# Substitutions in a minibinder against AsnC

Target, the regulatory protein AsnC: MAAIKKNENIDALDREIIQKLSENGRIAFSDLARELNISNSLVHLRVRKLQESGVITGFSVKLDPKEVGFETITYTGIVTKEAHFSYSIAEKLKQIPEVVECHWVSGNYALFIKIVAANNEELRKILYEQIHQIEGVGSTDSFFSFGSAFEKNLPV

Starting minibinder: MKKLPPDVRHRVHLNYEVMSLEEHLSAVKFLEDHAELSEGENREEFLAQAAETMRQYEEKKAAQ

The site combines a target helix, carrying Arg124, Tyr128 and His132, with a strand running from Gly138 to Phe144 and a loop bearing Phe146. Binder residues 9 to 13 pair with that strand, while the binder's N-terminal loop and first helix lean on the target helix. All structures and outcomes here are computed predictions, untested by experiment.

Residues numbered up to 64 in this text are the binder's, and higher numbers are the target's. Each mutant is built on and compared with the working design, the best one so far.

## K3R/H10Y

Is K3R/H10Y neutral for binding? Loop residue Lys3 grazes the target's Tyr128 and Gln133, while strand residue His10 hydrogen-bonds to Tyr128 and Ser142.

No, it is predicted to be beneficial, and both substitutions carry forward. Tyr10 keeps the Ser142 bond and adds packing against Leu127 and Tyr128. Arg3 stays peripheral, so the larger ring may explain the gain, though neither change is tested alone.

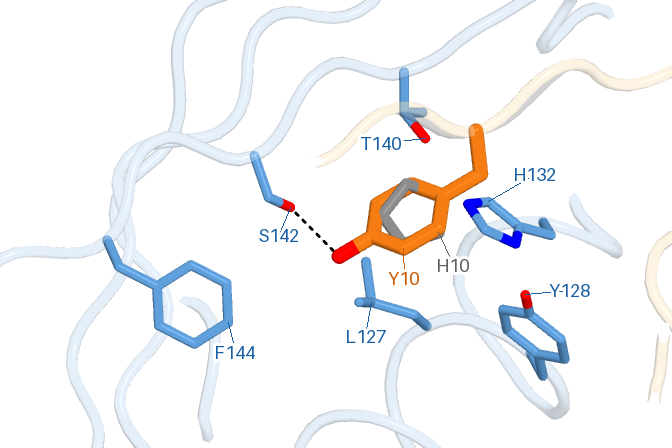
H10Y near Leu127, Tyr128 and Ser142, with the old side chain gray, the new one orange and target residues blue. These views use one predicted model apiece and draw its polar contacts as dashes; the text follows the consensus of the predictions, so the two can differ.

## R11P/F30V

Does binding drop after R11P/F30V? Arg11 makes backbone hydrogen bonds with Thr140 and Ser142, and helix residue Phe30 rests against Asn120, Leu123, Arg124 and Phe144.

Yes, predicted binding drops sharply, and no reliable pose emerges. Proline lacks the backbone NH needed for pairing, and valine is much smaller than phenylalanine, so either could be responsible.

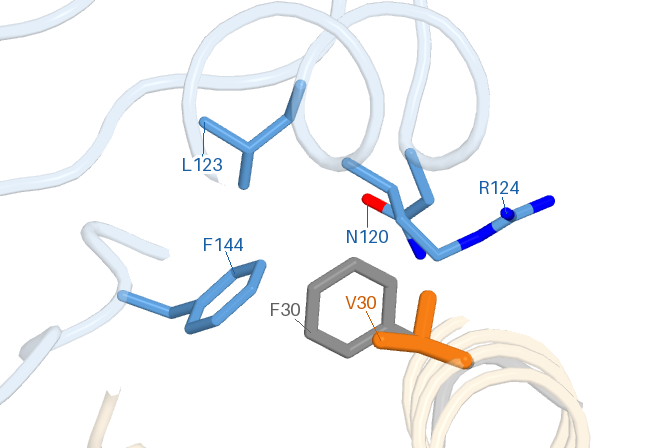
F30V laid onto the earlier pose, beside Leu123, Arg124 and Phe144.

## K2S/R11H

How would K2S/R11H change engagement with the target? Lys2 touches Gln133, and Arg11 forms a salt bridge with Asp141.

Modelled engagement weakens greatly, leaving the binder's placement uncertain. Histidine, short and mostly uncharged, probably cannot replace the salt bridge, though Ser2 may contribute.

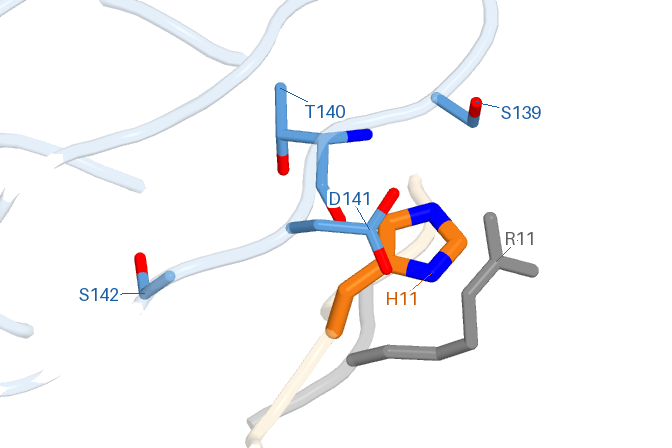
R11H laid onto the earlier pose, near Asp141.

## L4I/L37V

What does L4I/L37V do to affinity? Loop residue Leu4 contacts Tyr128 and His132, and helix residue Leu37 also meets Tyr128.

Predicted affinity decreases. There is no dependable pose to inspect, but side chains that branch close to the backbone may fit less well around Tyr128.

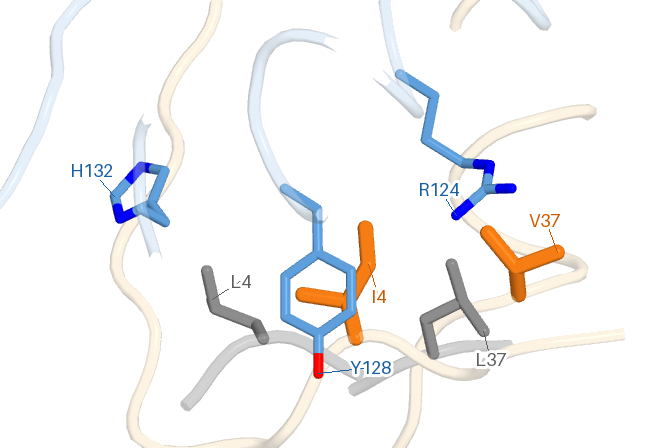
L4I/L37V with Arg124, Tyr128 and His132.

## L4H/D7E/L37N

Is L4H/D7E/L37N a neutral change? Both leucines lie against Tyr128, and loop residue Asp7 forms a salt bridge with Lys81.

No, it is predicted to be detrimental. His4 and Asn37 still meet Tyr128, and His4 adds a hydrogen bond to His132, but Glu7 hardly reaches Lys81. The lost bridge and more polar packing may outweigh the new bond.

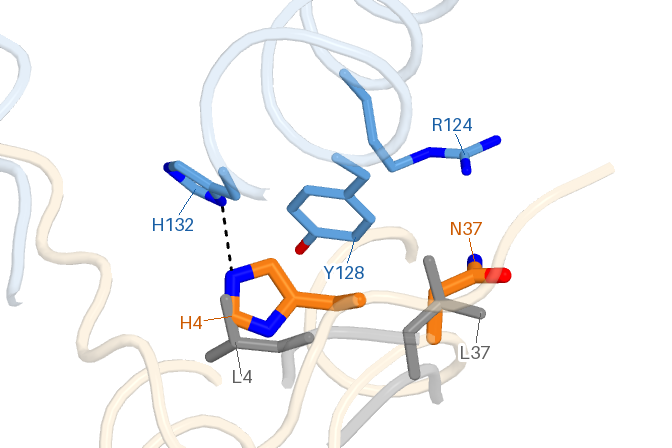
L4H/L37N with Arg124, Tyr128 and His132.

## R3D/V8N/Y10H

Does binding fall with R3D/V8N/Y10H? Arg3 skims the target helix, Val8 touches His132, and Tyr10 nestles among Leu127, Tyr128 and His132.

Yes, computed binding falls steeply, with no trustworthy pose. Losing hydrophobic cover around His132 is one plausible cause.

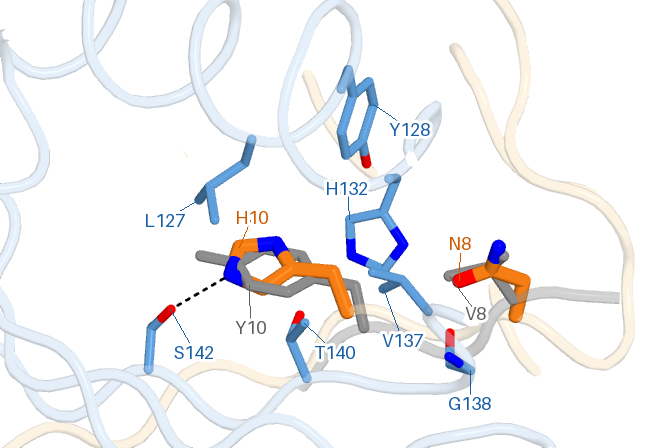
V8N/Y10H near Leu127, Tyr128, His132 and Val137.

## P5Q/E23T

How does P5Q/E23T affect engagement? Loop residue Pro5 only brushes His132 and Gln133, while helix residue Glu23 lies against Phe146.

Predicted engagement is much weaker, and the pose is unresolved. These modest contacts do not explain so large a loss, though proline may stiffen the loop and threonine tends to suit helices poorly.

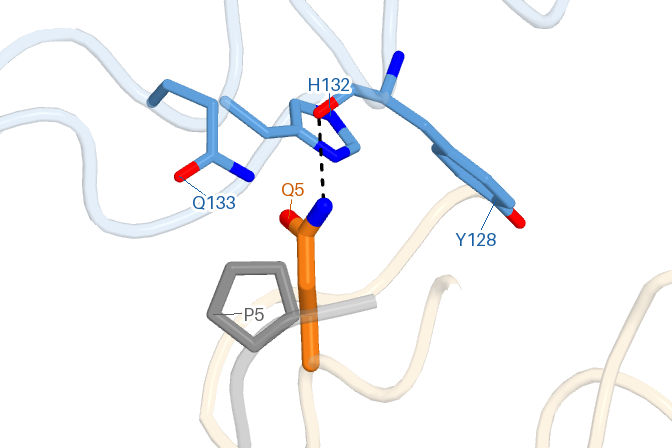
P5Q beside His132 and Gln133.

## V12I/E23I

What is the effect of V12I/E23I on affinity? Strand residue Val12 contacts Phe144, and Glu23 contacts Phe146.

Modelled affinity decreases. Both isoleucines keep those partners, but Leu14 loses Phe144 and Phe30 loses Leu123, suggesting that the new shapes disturb nearby packing.

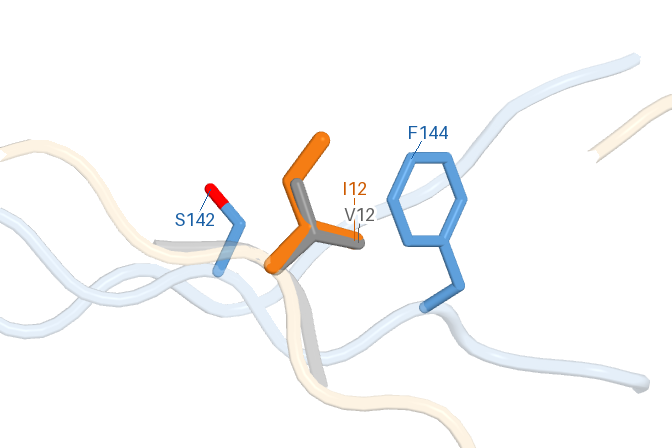
V12I beside Ser142 and Phe144.

## V8Y/L14E

Is binding indifferent to V8Y/L14E? Val8 and Leu14 flank the binder's strand, touching His132 and Phe144 respectively.

No, the predicted harm is large, and the binder finds no convincing position. Tyrosine may crowd its neighbors, and glutamate would put a charge beside a hydrophobic ring.

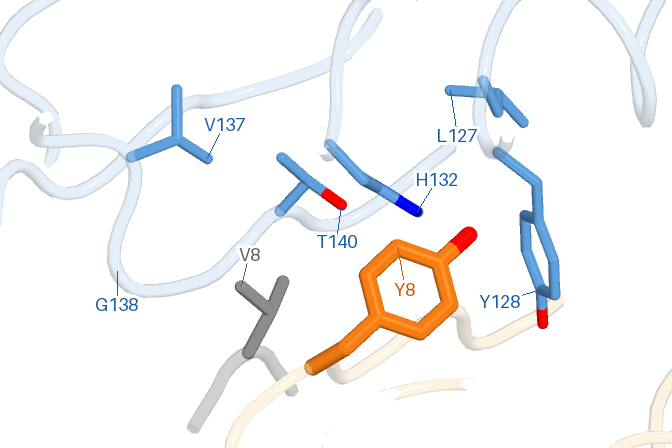
V8Y laid onto the earlier pose, near His132 and Val137.

## D7A/F30L

Does D7A/F30L lower binding? Asp7 pairs with Lys81, and Phe30 covers the patch around Leu123 and Phe144.

Yes, expected binding is far lower, with no reliable pose. Alanine cannot form a salt bridge and leucine lacks the broad ring, so both may matter.

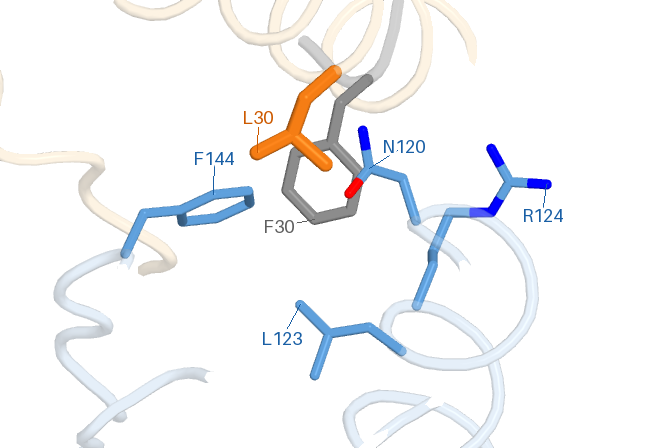
F30L among Asn120, Leu123, Arg124 and Phe144.

## R11V/L14I

How would R11V/L14I alter engagement? Arg11 pairs with Asp141, and Leu14 leans on Phe144.

Computed engagement weakens severely, and the pose is uncertain. Valine suits strands, so the loss of arginine's charge and reach is a likelier cause than backbone strain, although Ile14 may share the blame.

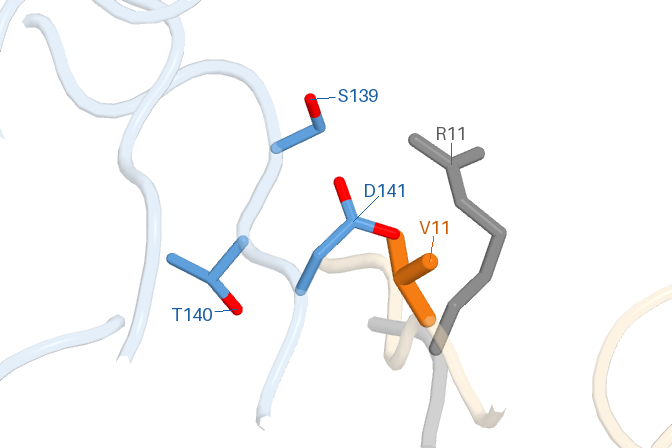
R11V laid onto the earlier pose, near Ser139 and Asp141.

## R9E/M19L/H34N

What happens to affinity with R9E/M19L/H34N? Arg9 pairs through its backbone with Gly138 and Thr140, and loop residue Met19 touches Phe146. Helix residue His34 contacts Arg124 and hydrogen-bonds to Tyr128.

Predicted affinity increases, making this the working design. Glu9 preserves the pairing, Leu19 the Phe146 contact and Asn34 the Tyr128 bond. Asp7 gains packing against Lys81, while Leu14 and Val18 lose Phe144 and Phe146. These mixed changes offer no clear explanation.

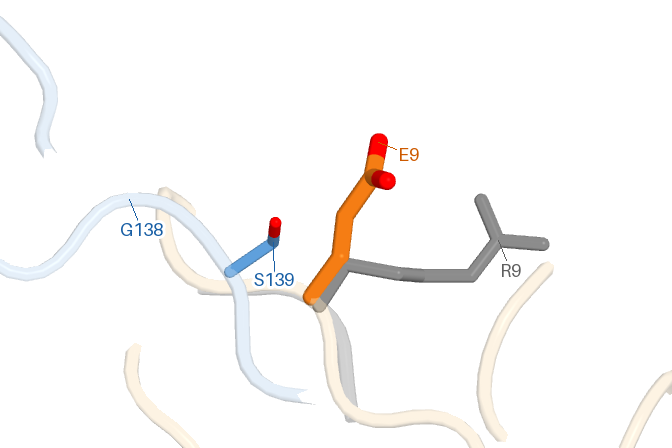
R9E beside Gly138 and Ser139.

## D7K/L19E/L37F

Is D7K/L19E/L37F neutral for binding? Asp7 pairs with Lys81, Leu19 meets Phe146, and Leu37 touches Arg124 and Tyr128.

No, it is predicted to be highly detrimental and gives no dependable pose. Repulsion between Lys7 and Lys81, charge beside Phe146 and crowding by Phe37 are all possible causes.

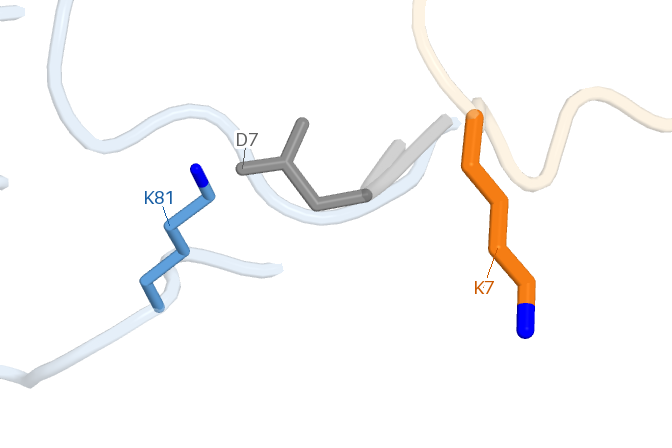
D7K beside Lys81.

## L19M/E23Q

Does binding go down after L19M/E23Q? Leu19 and Glu23 both rest against Phe146.

No, predicted binding rises greatly, and both substitutions join the working design. Met19 and Gln23 still contact Phe146, while Ser38 gains a hydrogen bond to Tyr128 and Asn34 loses one. A flexible methionine and an uncharged amide may suit the Phe146 ring better, but their contributions cannot be separated.

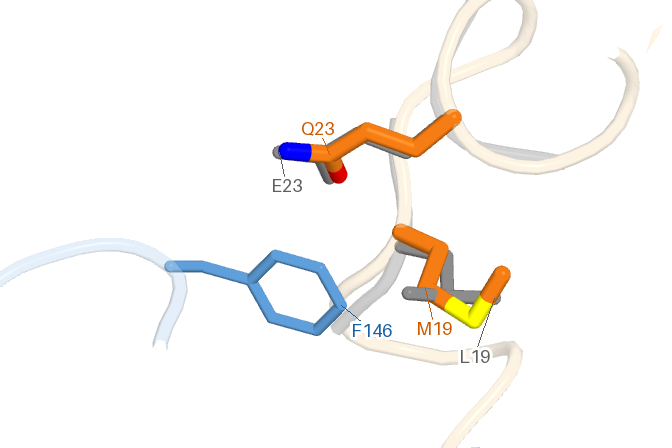
L19M/E23Q around Phe146.

## E9R/Y10H

How does E9R/Y10H change engagement? Glu9 pairs with the target strand, and Tyr10 reaches Leu127, Tyr128 and His132.

Modelled engagement weakens. Arg9 keeps the pairing and His10 hydrogen-bonds to Tyr128 and Ser142, but the Leu127 contact and Ser38's bond disappear. This fits a preference for tyrosine, without ruling out a charge effect at position 9.

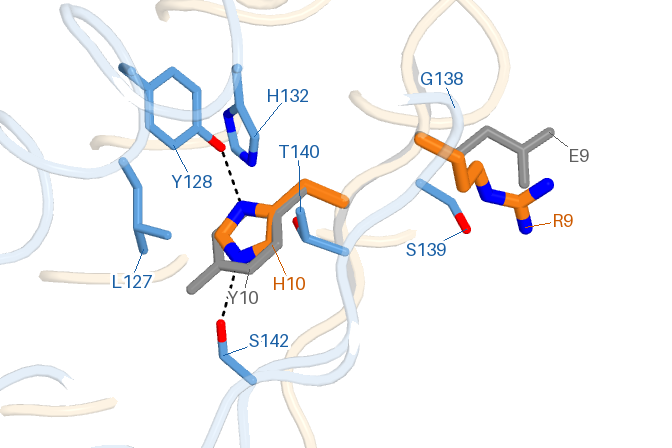
E9R/Y10H near Leu127, Tyr128, Ser139 and Ser142.

## M1K/M19L

What does M1K/M19L mean for affinity? Met1 lies across Arg124, Lys125, Tyr128 and Glu129, and Met19 touches Phe146.

Predicted affinity decreases sharply, and the pose is unreliable. Lys1 may be repelled by Arg124 and Lys125. Leu19 appears in an earlier working design but could still carry a cost.

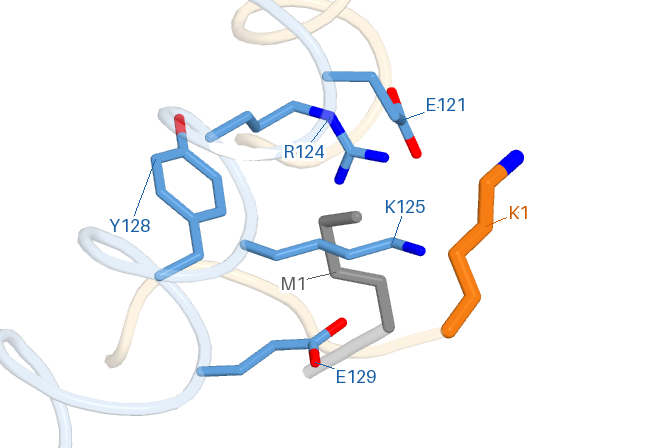
M1K near Arg124, Lys125, Tyr128 and Glu129.

## K2Q/E9D

Is K2Q/E9D neutral? Lys2 contacts Glu129 and Gln133, and Glu9 makes backbone bonds with Gly138 and Thr140.

No, it is computed to harm binding greatly. Asp9 keeps the pairing, but Gln2 loses Glu129 and Ser38 loses its bond, while other contacts form with Phe144 and Tyr128. Removing a positive charge near Glu129 may matter, as may aspartate's poor fit to strands.

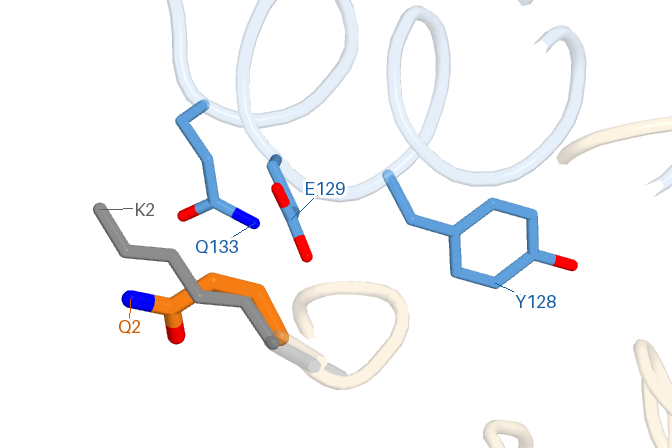
K2Q beside Glu129 and Gln133.

## D7S/Q23R

Does binding decline with D7S/Q23R? Asp7 bridges to Lys81, and Gln23 lies against Phe146.

Yes, predicted binding declines steeply. Ser7 has no lasting target contact, and Arg23, though still on Phe146, sits near the positive Lys66. Both electrostatic changes probably hurt.

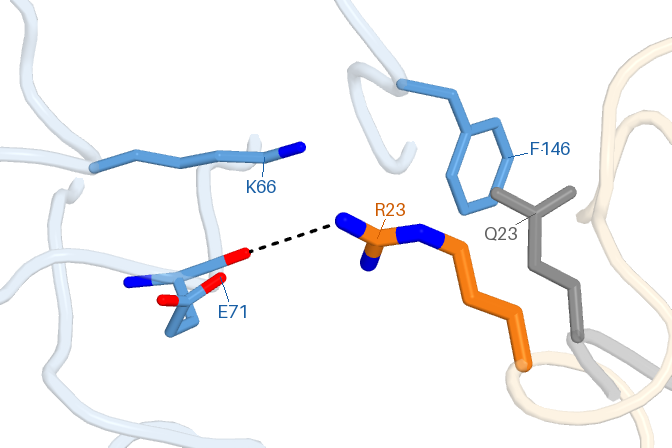
Q23R with Lys66, Glu71 and Phe146.

## The resulting design

The best design is the L19M/E23Q mutant. It differs from the start by K3R/R9E/H10Y/E23Q/H34N and is predicted to bind far better, with a confidently modelled interface.

Its sequence: MKRLPPDVEYRVHLNYEVMSLEQHLSAVKFLEDNAELSEGENREEFLAQAAETMRQYEEKKAAQ

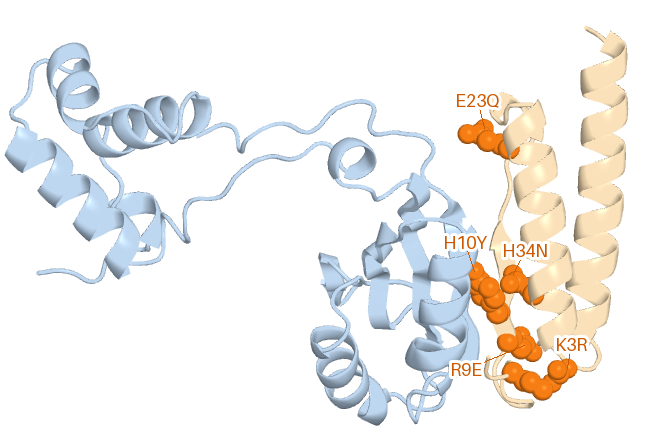
The whole final complex, with the target pale blue, the binder pale orange and side chains that differ from the start as orange spheres.

## What AsnC wants from a binder

Every mutant combines substitutions, so preferences at single positions are inferences. The predictions favor a binder strand paired with the target's Gly138 to Ser142, with Glu9, Tyr10 reaching Leu127, and Arg11 bridging to Asp141. Just before that strand, they favor Asp7 opposite Lys81.

Around this core, they favor hydrophobic cover: Met1, Leu4 and Leu37 around Tyr128, a compact Val8 at His132, and Val12 and Phe30 on Phe144. Uncharged Met19 and Gln23 suit Phe146.

They disfavor breaking either salt bridge, putting proline in the strand, shrinking the rings at positions 10 and 30, and placing charge against the target's phenylalanines or positive groups near its lysines. Even conservative exchanges among leucine, isoleucine and valine appear in poorer mutants, so shape seems to matter alongside hydrophobicity.